Student: The target is the pilus biosynthesis protein PilZ from Marichromatium: MTMHERGDRKQQEQERRRFFRIDDTVGLRLSPIPPAAEARALTDFNERSSDVGLLNELHAIRDQALPQRRKLEYKFPTVAAYIKVVERQIEMLTIAFESRQHGGELEPREVNLSAQGMCLALDPPPAPGSLLEIELQLLPEGNRILTLGRVLERHEGPSAIEFEQLRDADREAIVRHIHALQLRRLRQENGLD

The starting minibinder has 63 residues: GAYKFTEQEKRYHLKYAVIGLNETKSLRDGKLEYEFFMRGAEGQPELRRQITAAYEEYLRENA

Co-folded model of the target and the binder:
């Protein structure tokens, strides 16, 4: 493989990776979990994560009903339009509820985000193998995610954290967010916005 | 390229192509969504076929 062909393949591989990761600014809170507390954190994870990510569960339920929504839009477009208003009202209430339960916005941080984990500069960097409780807020939509992440071994560069515990609805929120941002940036490049 | 989507990544890619098309009101934006997801599926002919089928259905319902 020539040097030029290797470069083209690497660029294509990086482009495909873009669909599942992004450099982004997110609201973020990291809390180290001492080794003695890891078992309890794992036991409590589903309940704590569900309380934080209620909007994500709402969106997962809506996505499961997508075929029914499409049929409704086809046969009864005025009813479908009204249902979208009701869904928007429920979303606004859910966001308000989450803000009261978990406070306002988290401190923004620049990260490289994927459905499997994240990379960011931390000072001091956490010890490899450490478990962290991570609260994420995706911007501008505001989706909140509580996850447990494990710090990976790195010799240089920013800290790499793999999500060890992440609910399916929250993983879907991350993937949806990444795709939406990449599409928005593509639309801006093409003048469609 | 050597990078291939995992089976889960293929499911997400197709799922969000369908969702994006269903939420897109203009044919211009629908075409942009189709082209975006097709580029991600380069070298994956079955995934490309599935995205194309979703786009053709989208066109029929929005014509």
């Amino acid at each position: 493989m020539t040097m030029h062909e290797r470069g083209d393949r690497k660029q294509q591989e990086q482009e495909r990776r873009r669909f599942f990761r992004i450099d982004d600014t997110v609201g973020l809170r990291l809390s180290p979990i001492p080794p003695a507390a890891e078992a309890r954190a794992l036991t409590d994870f589903n309940e704590r994560s569900s309380d934080v990510g209620l909007l994500n569960e709402l969106h997962a339920i809506r996505d499961q009903a997508l075929p029914q929504r499409r049929k409704l839009e086809y046969k009864f477009p005025t009813v479908a339009a009204y249902i979208k208003v009701v869904e928007r009202q429920i979303e606004m209430l859910t966001i308000a509820f989450e803000s009261r339960q978990h406070g306002g916005e988290l401190e923004p941080r620049e990260v490289n985000l994927s459905a499997q984990g994240m990379c960011l500069a931390l000072d001091p960097p956490p010890a490899p193998g450490s478990l962290l409780e991570i609260e994420l807020q995706l911007l501008p939509e505001g989706n909140r995610i509580l996850t447990l992440g494990r710090v990976l071994e790195r010799h240089e560069g920013p800290s790499a954290i793999e999500f060890e515990q992440l609910r399916d609805a929250d993983r879907e929120a991350i993937v949806r967010h990444i795709h939406a941002l990449q599409l928005r940036r593509l639309r801006q490049e093409n003048g469609l916005d | 390229g050597a990078y291939k989507f995992t089976e889960q990544e293929k499911r997400y890619h197709l799922k969000y192509a369908v969702i994006g098309l269903n939420e897109t009101k203009s044919l211009r934006d629908g075409k942009l969504e189709y082209e975006f997801f097709m580029r991600g599926a380069e070298g994956q002919p079955e995934l490309r076929r599935q995205i194309t089928a979703a786009y053709e259905e989208y066109l029929r319902e929005n014509a």

How does it sit?

Tutor: Every structure and binding effect here is calculated, not measured. The binder's opening loop rests Y3 and F5 against the target helix carrying R16 and F20. Its first helix lays Y12 and Y16 near target E172 and V175. Its second brings L32, E33, F36 and F37 to a patch including target F19, L183 and L186, and its third pairs E57 and E61 with target R70. This design is the reference until a variant beats it.

Student: What happens in the first trial, with the replacement F36->H?

Tutor: Predicted affinity is about unchanged, so the reference stays. In the second helix, phenylalanine touches target F19, Q182, L183 and L186, while histidine retains F19 and L183. A smaller, more polar ring apparently suffices.

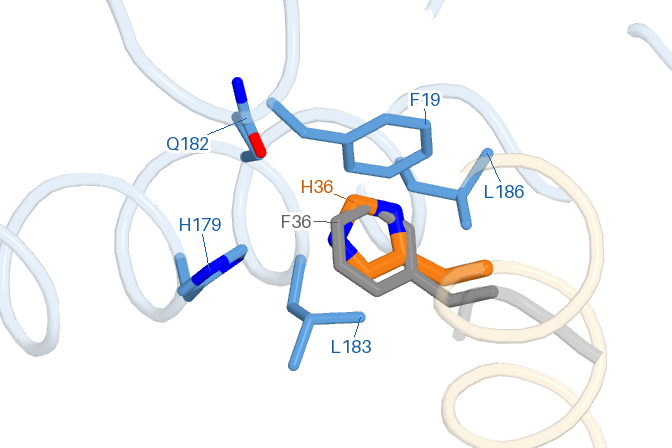
F36->H near target F19, L183 and L186, with the old side chain gray, the new one orange and target residues blue. Dashes in these pictures mark polar contacts in a single prediction; the text goes by what most predictions agree on, which may be fewer bonds.

Student: And E33->I, in the same helix?

Tutor: Predicted affinity rises sharply, making this the reference. Glutamate lies against target L183 and forms a salt bridge with R187, whereas isoleucine only grazes them. Elsewhere, binder K15 gains a salt bridge to target D63. Removing a charge beside a leucine may help, but the contacts don't readily explain so large a gain.

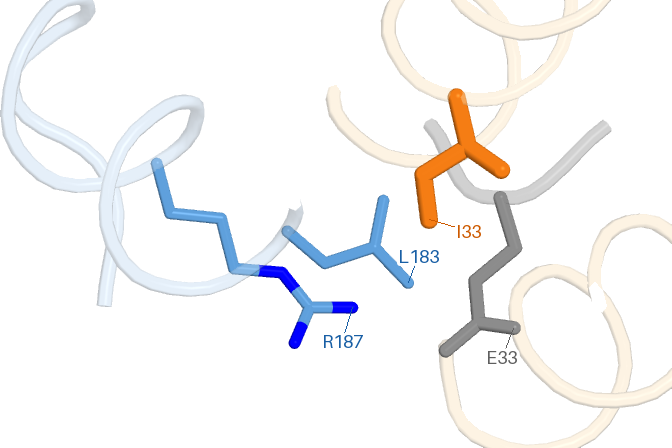
E33->I beside target L183 and R187.

Student: How does Y3->Q + G40->V fare?

Tutor: It scores far below the reference. There, Y3 leans on target R16 and R17, with a backbone hydrogen bond to R16, and G40 in the second helix just brushes target R16 and F19. The variant cannot be placed reliably, so its contacts are unknown, and neither replacement can be blamed alone.

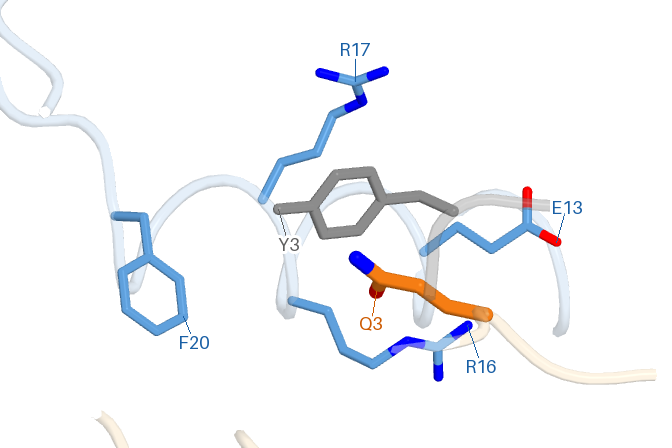
Y3->Q overlaid on the reference pose, near target E13, R16 and R17.

Student: What about A2->R + F5->Q in the opening loop?

Tutor: The pair is predicted to bind worse. Alanine touches target E13, but arginine finds no lasting partner. Phenylalanine sits against target R16 and F20, while glutamine merely skims Q116. Binder Y3 also loses its hold, suggesting that the whole loop loosens.

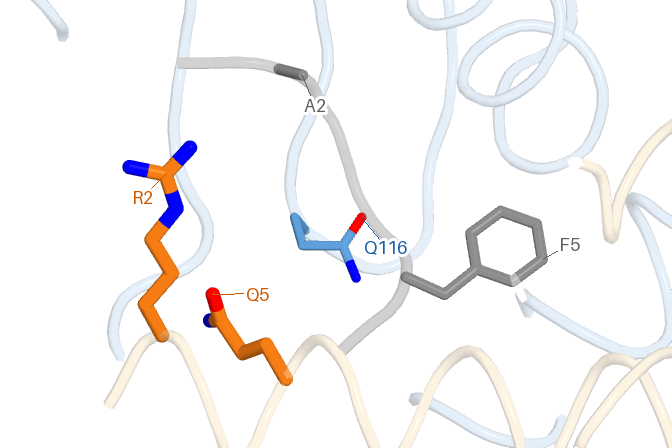
A2->R + F5->Q with target Q116, the old binder overlaid on the new pose.

Student: And E9->R + Y12->K in the first helix?

Tutor: The calculation strongly disfavors it. Both original residues touch target F20, and Y12 also reaches target E172 and V175. No trustworthy pose emerges for the variant. Added positive charge may suit this arginine-rich target poorly, though that is only an inference.

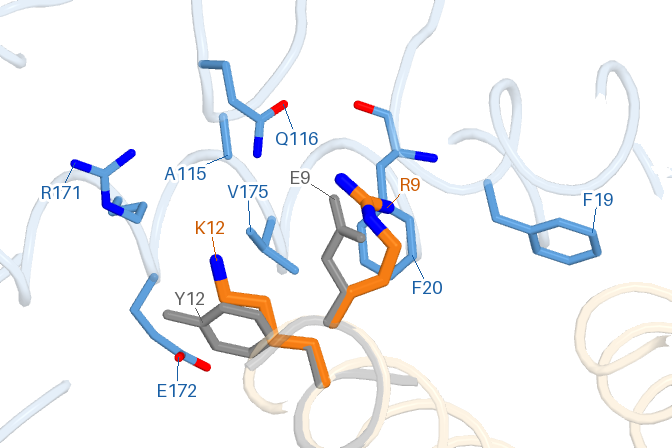
E9->R + Y12->K overlaid on the reference pose, near target F20, R171, E172 and V175.

Student: What does G40->F do?

Tutor: Predicted affinity falls. Glycine hardly reaches the target, while phenylalanine rests on target F19. That added contact doesn't explain the decline; perhaps the ring is awkward to fit where the helices approach each other.

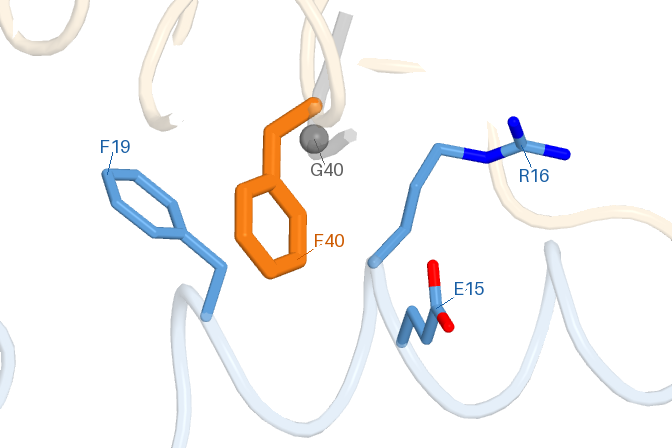
G40->F beside target E15, R16 and F19.

Student: How about F5->E?

Tutor: It scores below the reference. The side chain leaves target R16 and F20 for Q116, bringing its negative charge near target E162. Binder Y3 again lets go of target R16 and R17. With only one replacement involved, this supports the idea that the ring at position 5 anchors the loop.

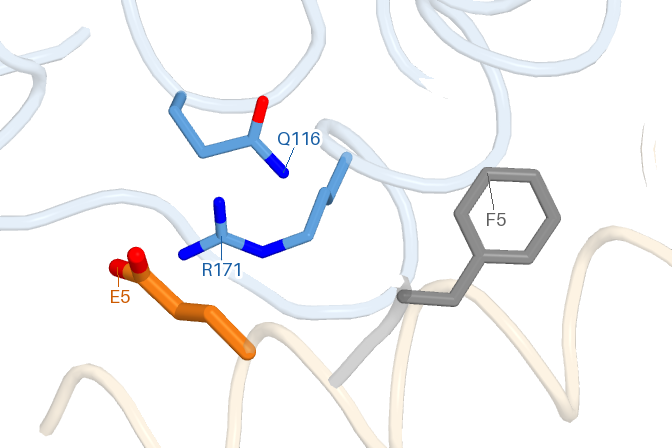
F5->E with target Q116 and R171, the old binder overlaid on the new pose.

Student: What comes of Y12->D?

Tutor: It is predicted to bind far better, and joins I33 in the reference. Aspartate keeps tyrosine's contacts with target F20 and V175 and adds a salt bridge to R171, which seems to outweigh having target E172 nearby. Binder Q8 also meets target R171, and binder D29 pairs with target R187.

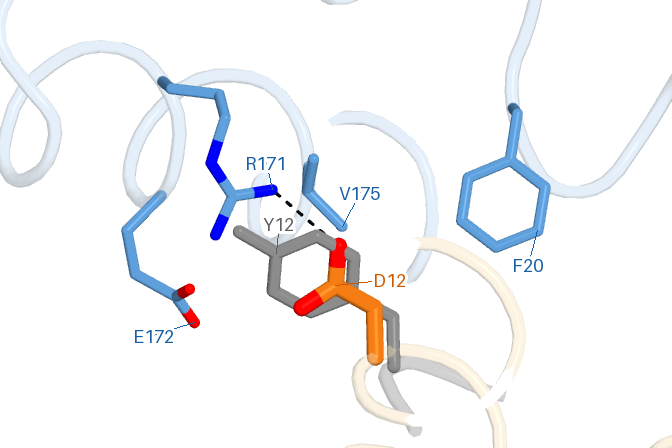
Y12->D among target F20, R171, E172 and V175.

Student: And E23->Y, further along that helix?

Tutor: Predicted affinity falls steeply. Glutamate has no consistent target partner, while tyrosine reaches target R176. However, the binder shifts, and its F5 comes away from target R16 and F20. The new contact may come at the expense of the loop's seating.

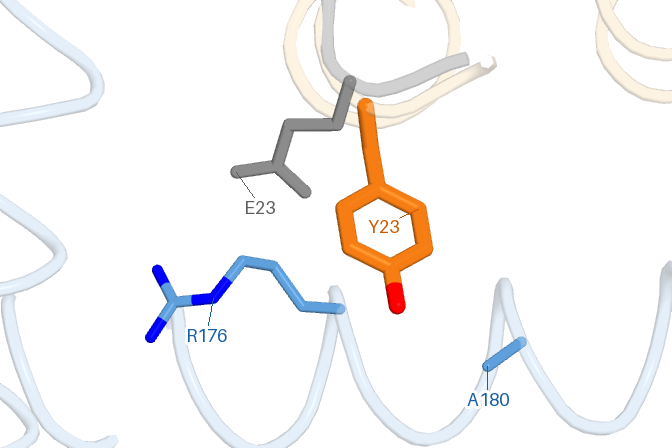
E23->Y with target R176 and A180, the old binder overlaid on the new pose.

Student: What is the result for Y3->F + F37->Y?

Tutor: The calculation favors it, and both replacements enter the reference. F3 touches target E13 and R17, giving up tyrosine's backbone hydrogen bond to R16. Y37 preserves the ring contacts with target F19, H179 and L183 and adds a hydrogen bond to H179. That bond is a plausible contributor, but this trial cannot separate the two replacements.

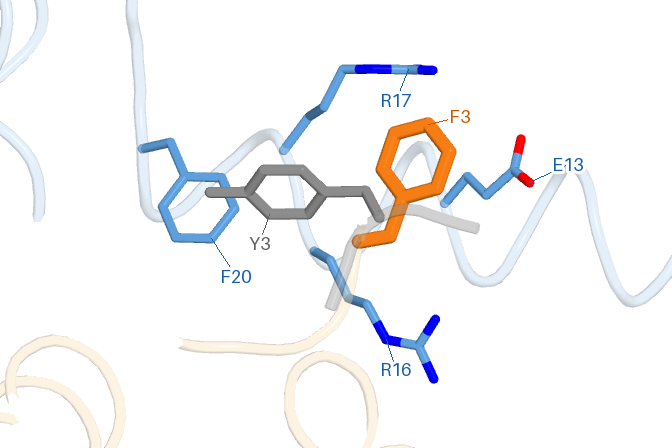
Y3->F near target E13, R16, R17 and F20.

Student: Where does F5->M + L32->E land?

Tutor: It scores well below the reference, a large drop. Methionine keeps target F20 but loses R16. In the second helix, leucine nestles against target L186, N190 and L192, whereas glutamate offers only a hydrogen bond to N190. The salt bridge from binder D29 to target R187 also disappears. Poorer packing at either position could be responsible.

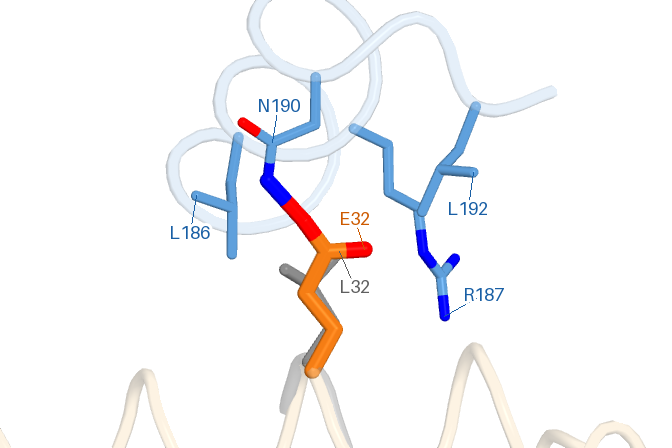
L32->E beside target L186, R187, N190 and L192.

Student: And F3->E + Y16->Q?

Tutor: This variant is predicted to bind much worse. Position 3 trades ring contacts with target E13 and R17 for likely repulsion from E13. Glutamine at 16 still touches target R176 and H179, but lacks tyrosine's contact with V175 and hydrogen bond to E172. Binder D12 also loses its bridge to target R171. How the cost divides is unclear.

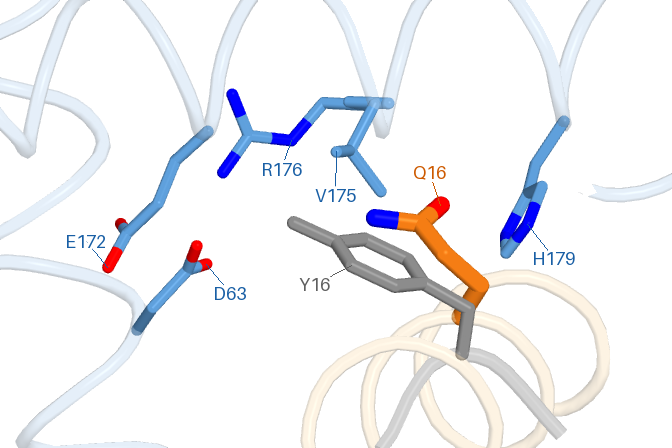
Y16->Q among target E172, V175, R176 and H179.

Student: How does G40->W compare?

Tutor: It is disfavored by the calculation. Tryptophan presses on target F19, which glycine scarcely reaches, but binder F5 loses target R16, and binder R39 loses its salt bridge to target E15. Together with the phenylalanine and valine variants, this suggests little room for bulk here, although valine is never tested alone.

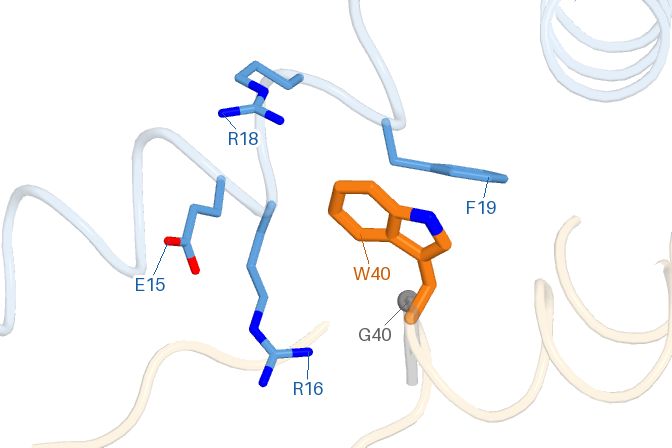
G40->W near target E15, R16, R18 and F19.

Student: What about F5->Y?

Tutor: It scores about level with the reference, which keeps F5. Both rings lie against target R16 and F20, so the flat aromatic surface seems to matter more than the hydroxyl.

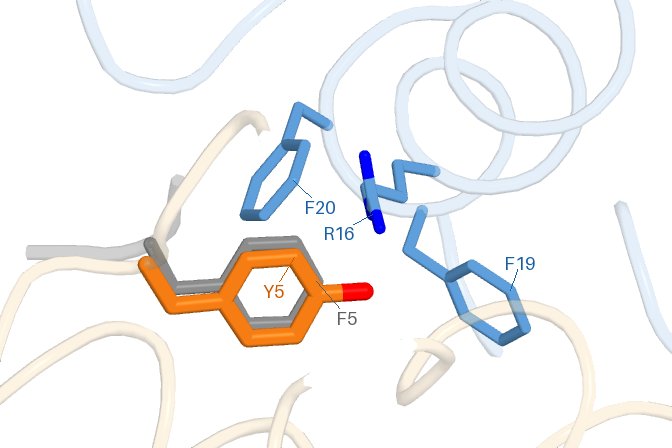
F5->Y beside target R16, F19 and F20.

Student: And E42->W, in the loop after the second helix?

Tutor: Predicted affinity hardly moves, and the reference stands. Glutamate touches target Q12; tryptophan adds contact with target R9 and a backbone hydrogen bond to R16. Extra contacts need not improve a prediction.

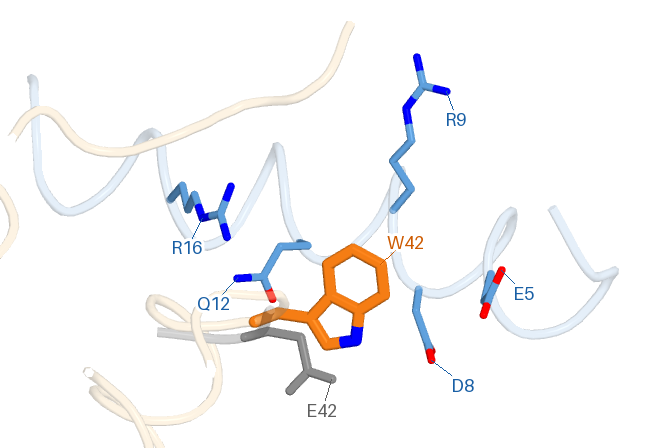
E42->W near target R9, Q12 and R16.

Student: Which design ranks highest overall?

Tutor: The one carrying Y3->F + Y12->D + E33->I + F37->Y, which has a confidently modelled interface and is predicted to bind far better than the start. Its sequence is: GAFKFTEQEKRDHLKYAVIGLNETKSLRDGKLIYEFYMRGAEGQPELRRQITAAYEEYLRENA

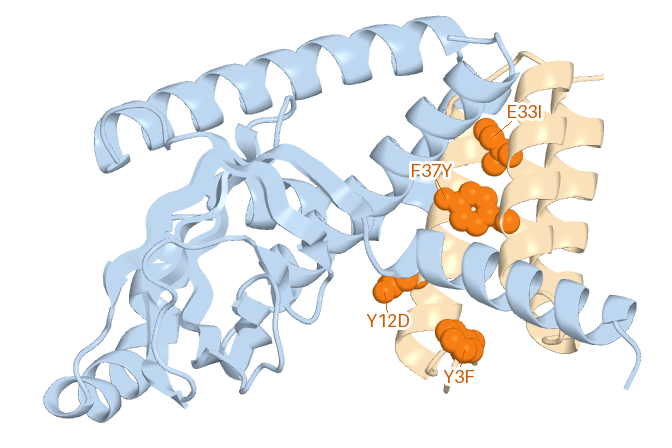
The final complex, with the target pale blue, the binder pale orange and side chains that differ from the start as orange spheres.

Student: So what does this target want from a binder?

Tutor: The predictions favor aromatic rings at binder positions 3 and 5, lying along target E13, R16, R17 and F20, with phenylalanine or tyrosine serving at 5. In the first helix they favor aspartate at 12, facing target R171, and probably tyrosine at 16, bonding to target E172.

In the second helix they favor isoleucine over glutamate at 33, beside target L183. The best design surrounds it with leucine at 32, a ring at 36 and tyrosine at 37 reaching target H179, though the evidence for 32 and 37 comes from paired replacements.

They disfavor glutamate at 5, large rings at 40, tyrosine at 23, and positive charges at 9 and 12 together. Several disfavored variants loosen the opening loop, so a new contact is best judged by whether the existing ones survive it.